Client: The target is a bacterial DUF433 domain-containing protein.

Target sequence: MLGFDRITFDPRIMAGQACIRGMRVPVSLILNLVANGKTVAEIIEDYPYLEPEDIQQSLMYAAWLAREQVYPIVGEKAG

Starting binder: SKLQFIISIAAALAGLYLESPKFRKLYNEAKELENSNLSDREKIERALSILRRLLSSAKEEPKLEESWREMIMKVASMLIEEVEKMKAAQ

This is the structural model for those sequences.
Amino acid sequence: MLGFDRITFDPRIMAGQACIRGMRVPVSLILNLVANGKTVAEIIEDYPYLEPEDIQQSLMYAAWLAREQVYPIVGEKAG
Amino acid sequence: SKLQFIISIAAALAGLYLESPKFRKLYNEAKELENSNLSDREKIERALSILRRLLSSAKEEPKLEESWREMIMKVASMLIEEVEKMKAAQ
């Protein structure tokens, strides 16, 4: 899989949270909008600097995060 | 919890195409499951059902644009694998 070229991690932007293309737009905002029933068109109407691929990558990143958190979280076993 | 996070992603996937009655039904089921007090064992089985039906609904929906179909199927497949690992660890 190619990387998530629309997902950025900059410690100067929202404390390094996953954000869209270096903007102060966290992935969590996109996930919440979709989970509350906003369509892609409605999201882009309200946030015209977003693109459909930003939303696609946000959902793919969330799935990847769920997968990775199982394997890298060793602290629960160590404790 | 990880299971709750996965259920929330399932709701988000279904929420992408609420004009479909199948997607709307799955969205409502995912939200109900997310808010339920069912045991993890019951939540795992229900989440697998929702995700598998999401996968098939996305595959079969003729009006869904191809890039969105591909993304929904890929994410649903990844989440199914994760929930199956959780089931096996029970």

Consultant: Every structure and binding outcome here is computed, with nothing measured in an experiment.

Client: The first mutation is Phe5Trp, in the binder's first helix, where the phenylalanine rests against target Ala62 and Ala66. Does predicted binding rise?

Consultant: No, it stays about flat. Tryptophan keeps both contacts, reaches target Leu31 and hydrogen-bonds to the backbone of Ala62, while binder Lys31 gains a hydrogen bond to target Asn36. The larger ring seems to fit without offering an advantage, so the starting design remains the incumbent.

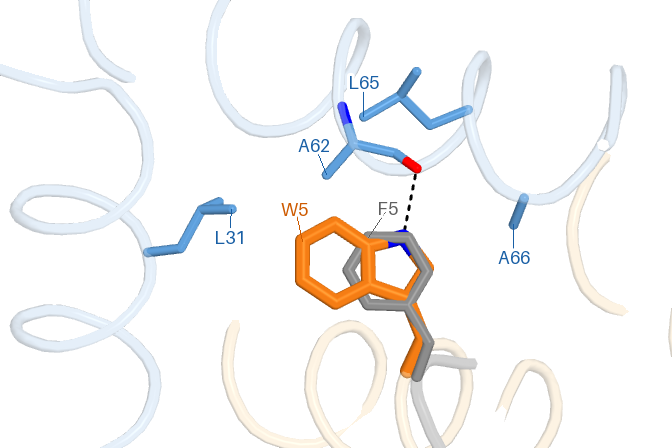
Phe5Trp, with the old side chain in gray, the new one in orange, and target Leu31, Ala62, Leu65 and Ala66 in blue. These views use one predicted model apiece and draw its polar contacts as dashes; a bond that most other predictions lack is treated as absent in the text.

Client: On the same helix, Ala12 sits against target Val34 and Ala35. True or false: Ala12Gly would impair recognition.

Consultant: False; predicted recognition holds steady. Glycine only grazes those two residues, while binder Tyr27 and Lys31 pick up contacts with target Asn36. Either the methyl group contributes little or those contacts compensate. The incumbent keeps alanine.

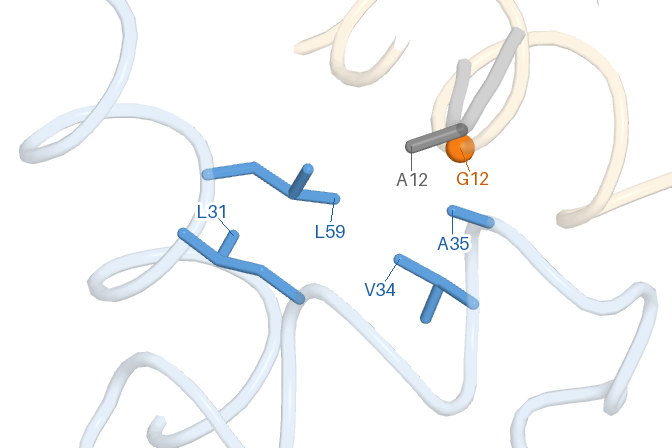
Ala12Gly beside target Leu31, Val34, Ala35 and Leu59.

Client: Binder Gly15, also in helix 1, just brushes target Lys38. How does Gly15Ala stack up against the incumbent?

Consultant: Ahead of it on predicted binding. The added methyl group meets target Val34. It probably buries a little more nonpolar surface, and alanine also favors a helix more than glycine does. This variant becomes the incumbent.

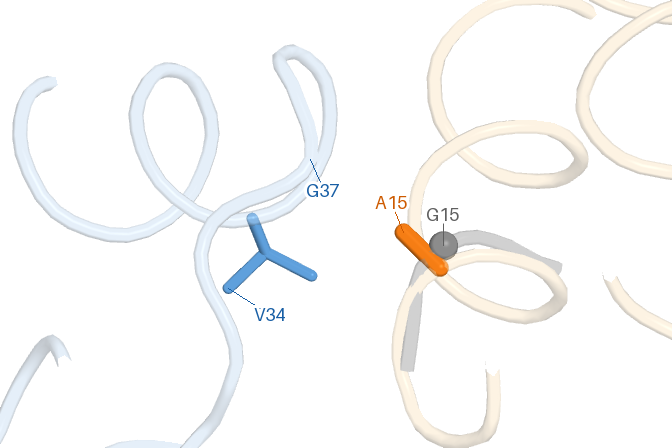
Gly15Ala with target Val34 and Gly37.

Client: Back at binder Ala12, against target Val34 and Ala35, should Ala12Tyr be avoided?

Consultant: Yes, modelled binding drops sharply. Tyrosine touches target Leu31 and Leu59 as well as the original pair, but more contacts need not mean a better fit. The helix likely lies too close to the target here to house a ring comfortably. Alanine stays.

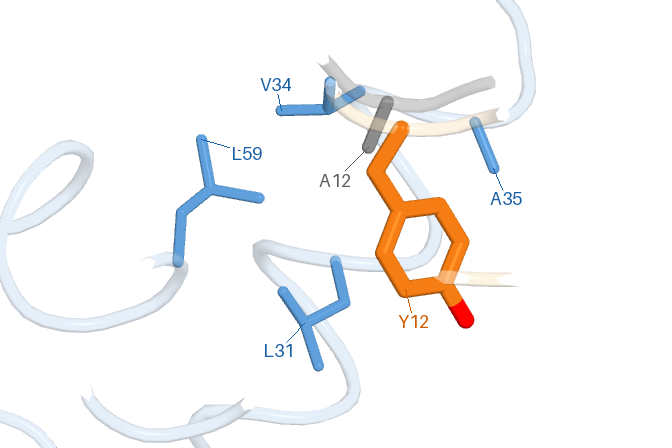
Ala12Tyr among target Leu31, Val34, Ala35 and Leu59.

Client: In the binder's fourth helix, Ser67 hydrogen-bonds to target Gln56. Is the Ser67Ala variant predicted to bind more strongly?

Consultant: No, it is expected to bind more weakly. Alanine has no hydroxyl and hardly reaches Gln56. Losing that hydrogen bond is the likely cost, even though binder Lys31 gains one to target Asn36. Serine is retained.

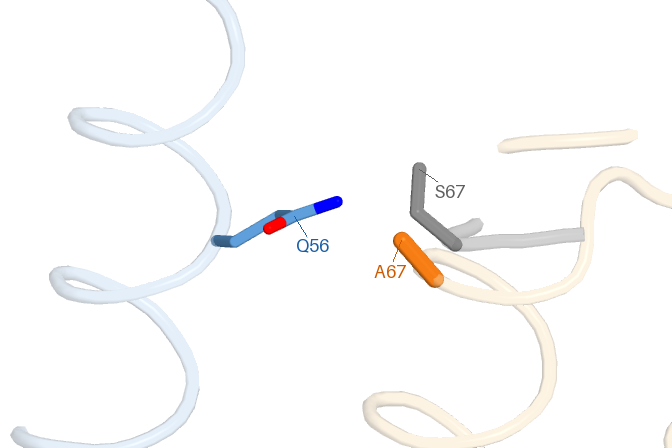
Ser67Ala next to target Gln56.

Client: A turn along that helix, Met71 lies against target Gln56, Leu59 and Met60. Does binding rise after Met71Leu?

Consultant: Yes, it is predicted to rise. Leucine touches the same residues, and hydrogen bonds appear from binder Tyr27 to the backbone of target Gly37 and from binder Lys31 to target Asn36. The local contacts don't explain the gain, though leucine is less flexible and may give up less freedom on settling into this largely nonpolar patch. Met71Leu joins Gly15Ala in the incumbent.

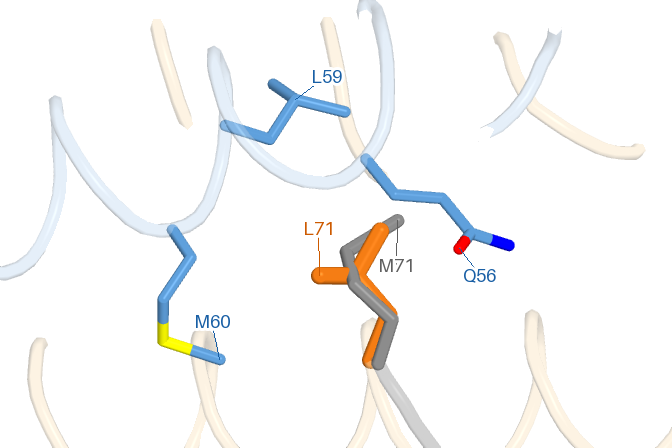
Met71Leu with target Gln56, Leu59 and Met60.

Client: Binder Val75, another turn on, contacts target Met60 and Ala63. Val75Ile would impair recognition: true or false?

Consultant: False; computed recognition is about the same. Isoleucine extends to target Leu59 too, but binder Tyr27 loses its contacts with target Gly37, and binder Lys31 its hydrogen bond to the backbone of target Ala35. The gains and losses may cancel. The incumbent keeps valine.

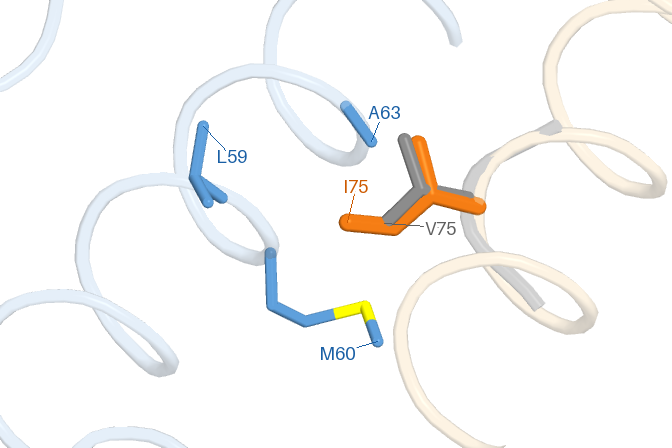
Val75Ile beside target Leu59, Met60 and Ala63.

Client: Tyr27, in the binder's second helix, lies over target Ala35 and Gly37 and hydrogen-bonds to the backbone of both. How does Tyr27Arg compare with the incumbent?

Consultant: It falls behind on predicted binding. Arginine keeps only the hydrogen bond to Ala35. Binder Lys31 loses its own bond to that backbone, while binder Ile6 gains a contact with target Ala66. A flexible, charged chain probably covers this surface less well than a ring, and the mutation is dropped.

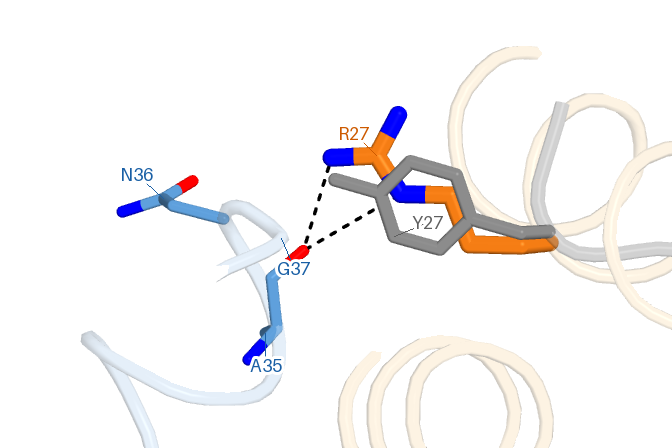
Tyr27Arg with target Ala35, Asn36 and Gly37.

Client: Binder Leu16, in helix 1, nestles against target Val34 and Leu59. Should Leu16Pro be avoided?

Consultant: Yes, predicted binding falls steeply. No reliable bound arrangement emerges, so there are no new contacts to describe. Proline lacks the backbone NH that a helix uses for hydrogen bonding, so it may distort the helix as well as removing leucine's nonpolar reach. Leucine stays.

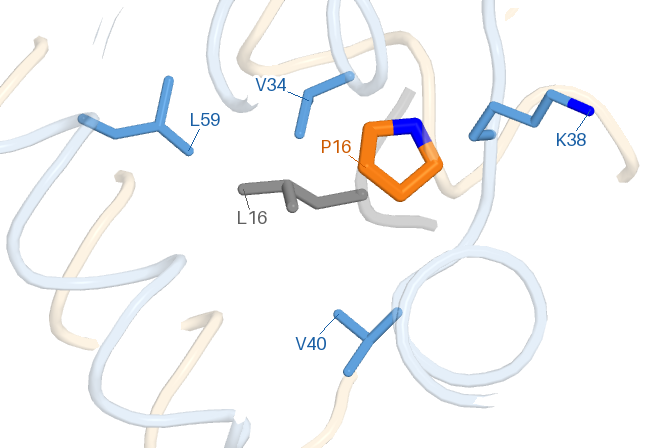
Leu16Pro with target Val34, Lys38, Val40 and Leu59.

Client: Binder Tyr27 still has its packing and backbone hydrogen bonds at target Ala35 and Gly37. Is Tyr27Phe predicted to bind more strongly?

Consultant: Yes, it appears stronger in the predictions. The hydrogen bonds go with the hydroxyl, but the ring now lies across target Ala35, Asn36 and Gly37. Elsewhere, the backbone of binder Ser1 bonds to target Glu76. The ring seems to be what matters, and the hydroxyl's bonds may not have repaid the cost of taking it out of water. Tyr27Phe is carried forward.

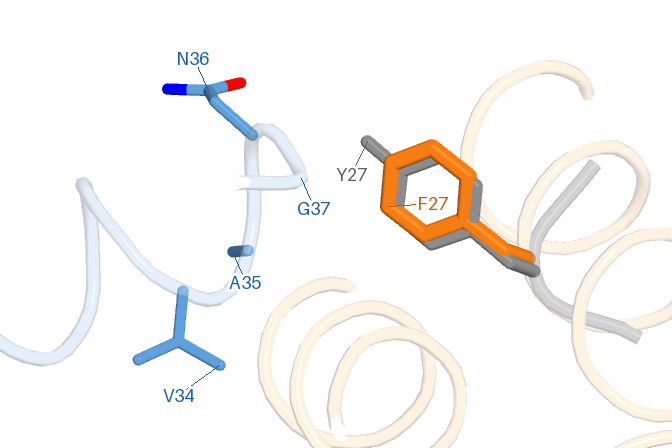
Tyr27Phe alongside target Val34, Ala35, Asn36 and Gly37.

Client: Ala12Ile replaces the binder's methyl group facing target Val34 and Ala35. Does binding rise?

Consultant: No, it is predicted to fall a long way. Isoleucine adds contacts with target Leu31 and Leu59, but binder Phe27 loses target Asn36 and Gly37, and binder Ser1 loses its bond to target Glu76. The branched side chain probably wedges the surfaces apart. The incumbent is unchanged.

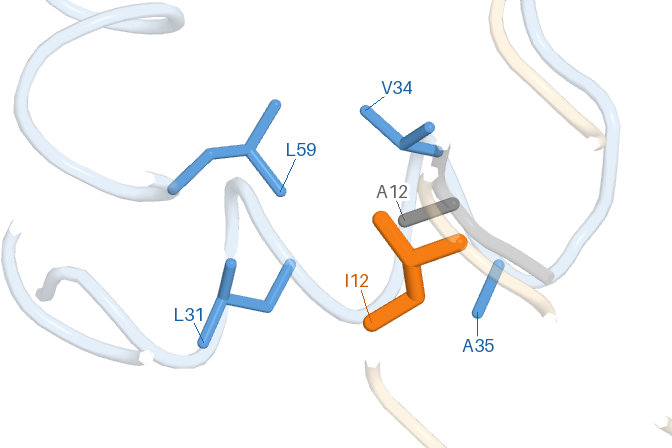
Ala12Ile among target Leu31, Val34, Ala35 and Leu59.

Client: Binder Trp68, in helix 4, contacts target Val40, Pro52, Ile55 and Gln56. True or false: Trp68Tyr would impair recognition.

Consultant: True, modelled recognition is severely impaired. Tyrosine merely skims Val40 and Gln56. Binder Leu16 also loses target Val34, although binder Leu79 gains target Ala63. This mostly hydrophobic hollow seems to need the breadth of tryptophan's double ring, which the incumbent keeps.

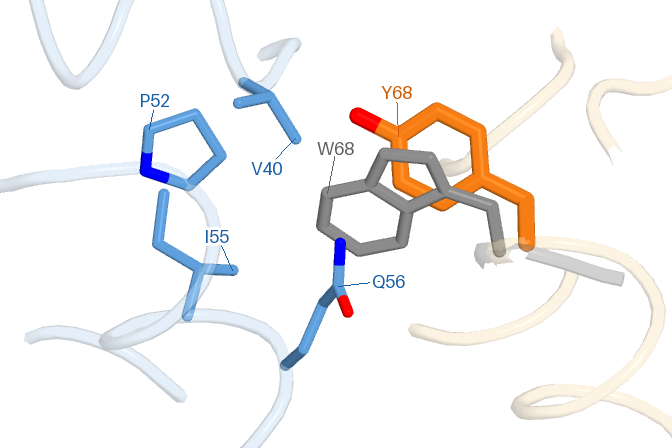
Trp68Tyr with target Val40, Pro52, Ile55 and Gln56.

Client: Binder Phe27 covers target Ala35, Asn36 and Gly37. Where does Phe27Met stand against the incumbent?

Consultant: Far behind on predicted binding. Methionine finds no lasting contact with the target, and the hydrogen bonds from binder Ser1 to target Glu76 and binder Lys31 to target Asn36 disappear. New packing by binder Met78 and Leu79 does not make up for it. Together with the arginine variant, this suggests that the site wants a flat ring, and that hydrophobicity alone is not enough. Phenylalanine stays.

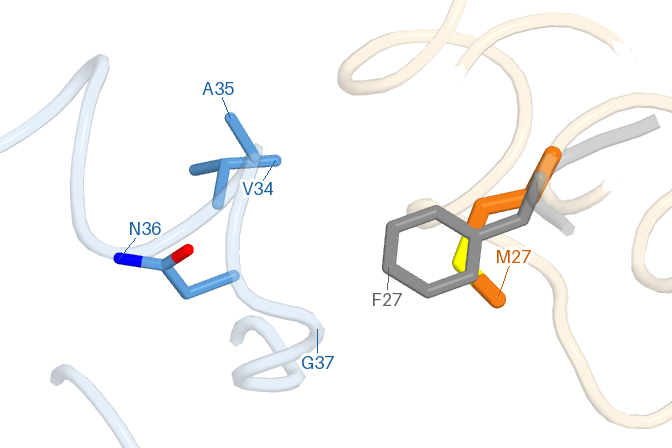
Phe27Met alongside target Val34, Ala35, Asn36 and Gly37.

Client: Returning to binder Leu16, which touches target Val34 and Leu59, should Leu16Ala be avoided?

Consultant: Yes, expected binding drops heavily. Alanine makes no consistent target contact. Binder Ala15 loses target Val34 and binder Phe27 loses target Asn36, though binder Trp68 and Leu79 gain some packing. Since alanine suits a helix, the missing nonpolar bulk is the likely cause, and it may account for part of the proline result too. Leucine is retained.

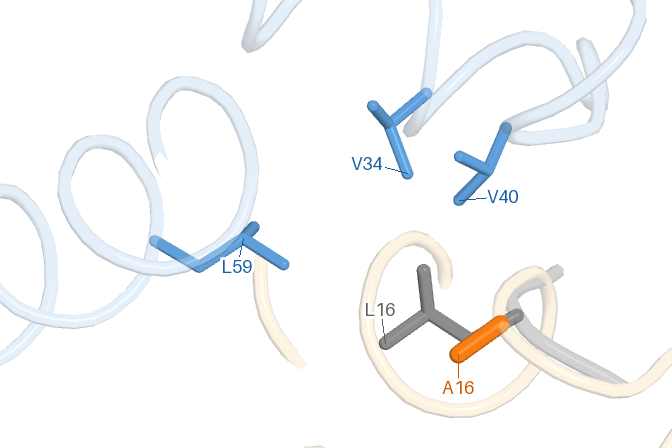
Leu16Ala with target Val34, Val40 and Leu59.

Client: Ala12Phe puts a ring where the binder's alanine meets target Val34 and Ala35. Is this variant predicted to bind more strongly?

Consultant: No, it is predicted to bind far more weakly. The binder shifts on the target, and the ring lands against target Val34, Thr39, Val40, Ile55 and Leu59. Contacts rearrange along helix 1, with binder Phe5 trading target Ala66 for Leu31 and binder Ala15 leaving target Val34. As with tyrosine and isoleucine, there seems to be too little room, so alanine stays.

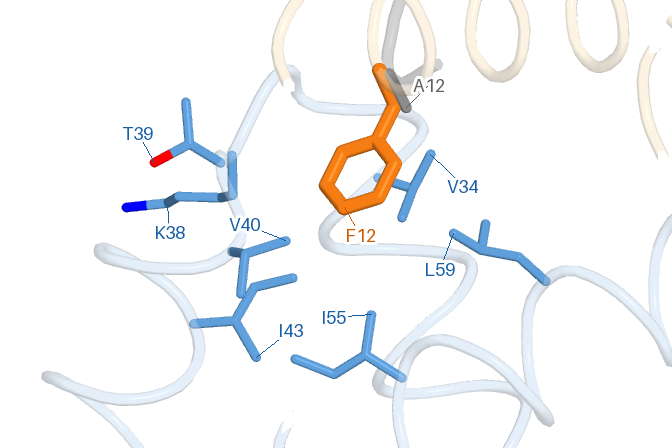
Ala12Phe, with the old binder laid onto the new pose, near target Val34, Thr39, Val40, Ile55 and Leu59.

Client: Binder Val75 rests on target Met60 and Ala63. Does binding rise after Val75Gln?

Consultant: No, computed binding falls greatly, and the binder's placement is too uncertain to read contacts from. Isoleucine is tolerated here, so the likely trouble is a polar amide facing a nonpolar patch that offers it few hydrogen-bond partners. The incumbent keeps valine.

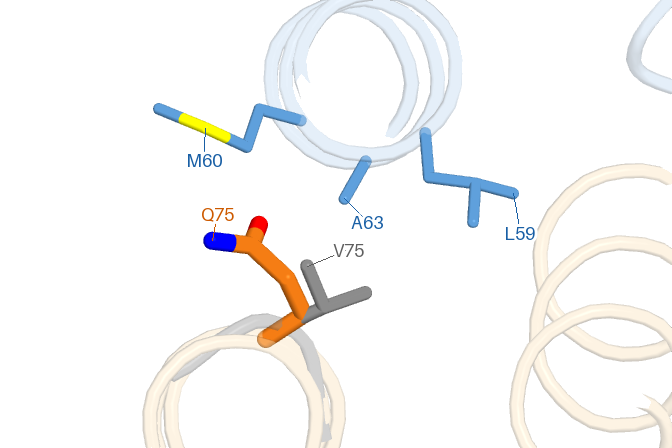
Val75Gln with target Leu59, Met60 and Ala63.

Client: Which design is best overall?

Consultant: The one with Gly15Ala + Tyr27Phe + Met71Leu. It is predicted to bind far better than the starting design, and its interface is modelled with confidence.

Final binder: SKLQFIISIAAALAALYLESPKFRKLFNEAKELENSNLSDREKIERALSILRRLLSSAKEEPKLEESWRELIMKVASMLIEEVEKMKAAQ

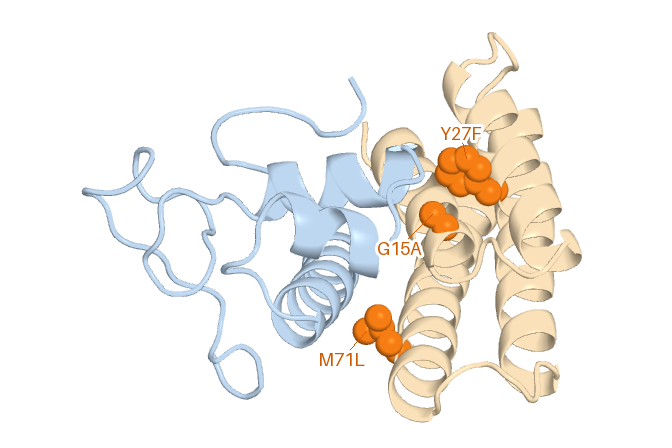
The whole final complex, with the target in pale blue, the binder in pale orange, and the side chains changed by Gly15Ala + Tyr27Phe + Met71Leu as orange spheres.

Client: What does this target want from a binder?

Consultant: The predictions favor a mostly nonpolar face with closely matched side-chain sizes. On binder helix 1, around target Val34, that means alanine or glycine at 12, alanine at 15 and leucine at 16, while position 5 accepts phenylalanine or tryptophan. On helix 2, they favor phenylalanine at 27, lying across target Ala35 to Gly37. On helix 4, they favor serine at 67 to bond with target Gln56, tryptophan at 68 to fill the hollow by target Val40 and Ile55, and leucine at 71 with valine or isoleucine at 75 around target Met60.

They argue against bulk at binder position 12, alanine or proline at 16, flexible chains in place of the ring at 27, losing the hydroxyl at 67, a smaller ring at 68 and a polar amide at 75. Throughout, how well a side chain fits appears to matter more than how many target residues it touches.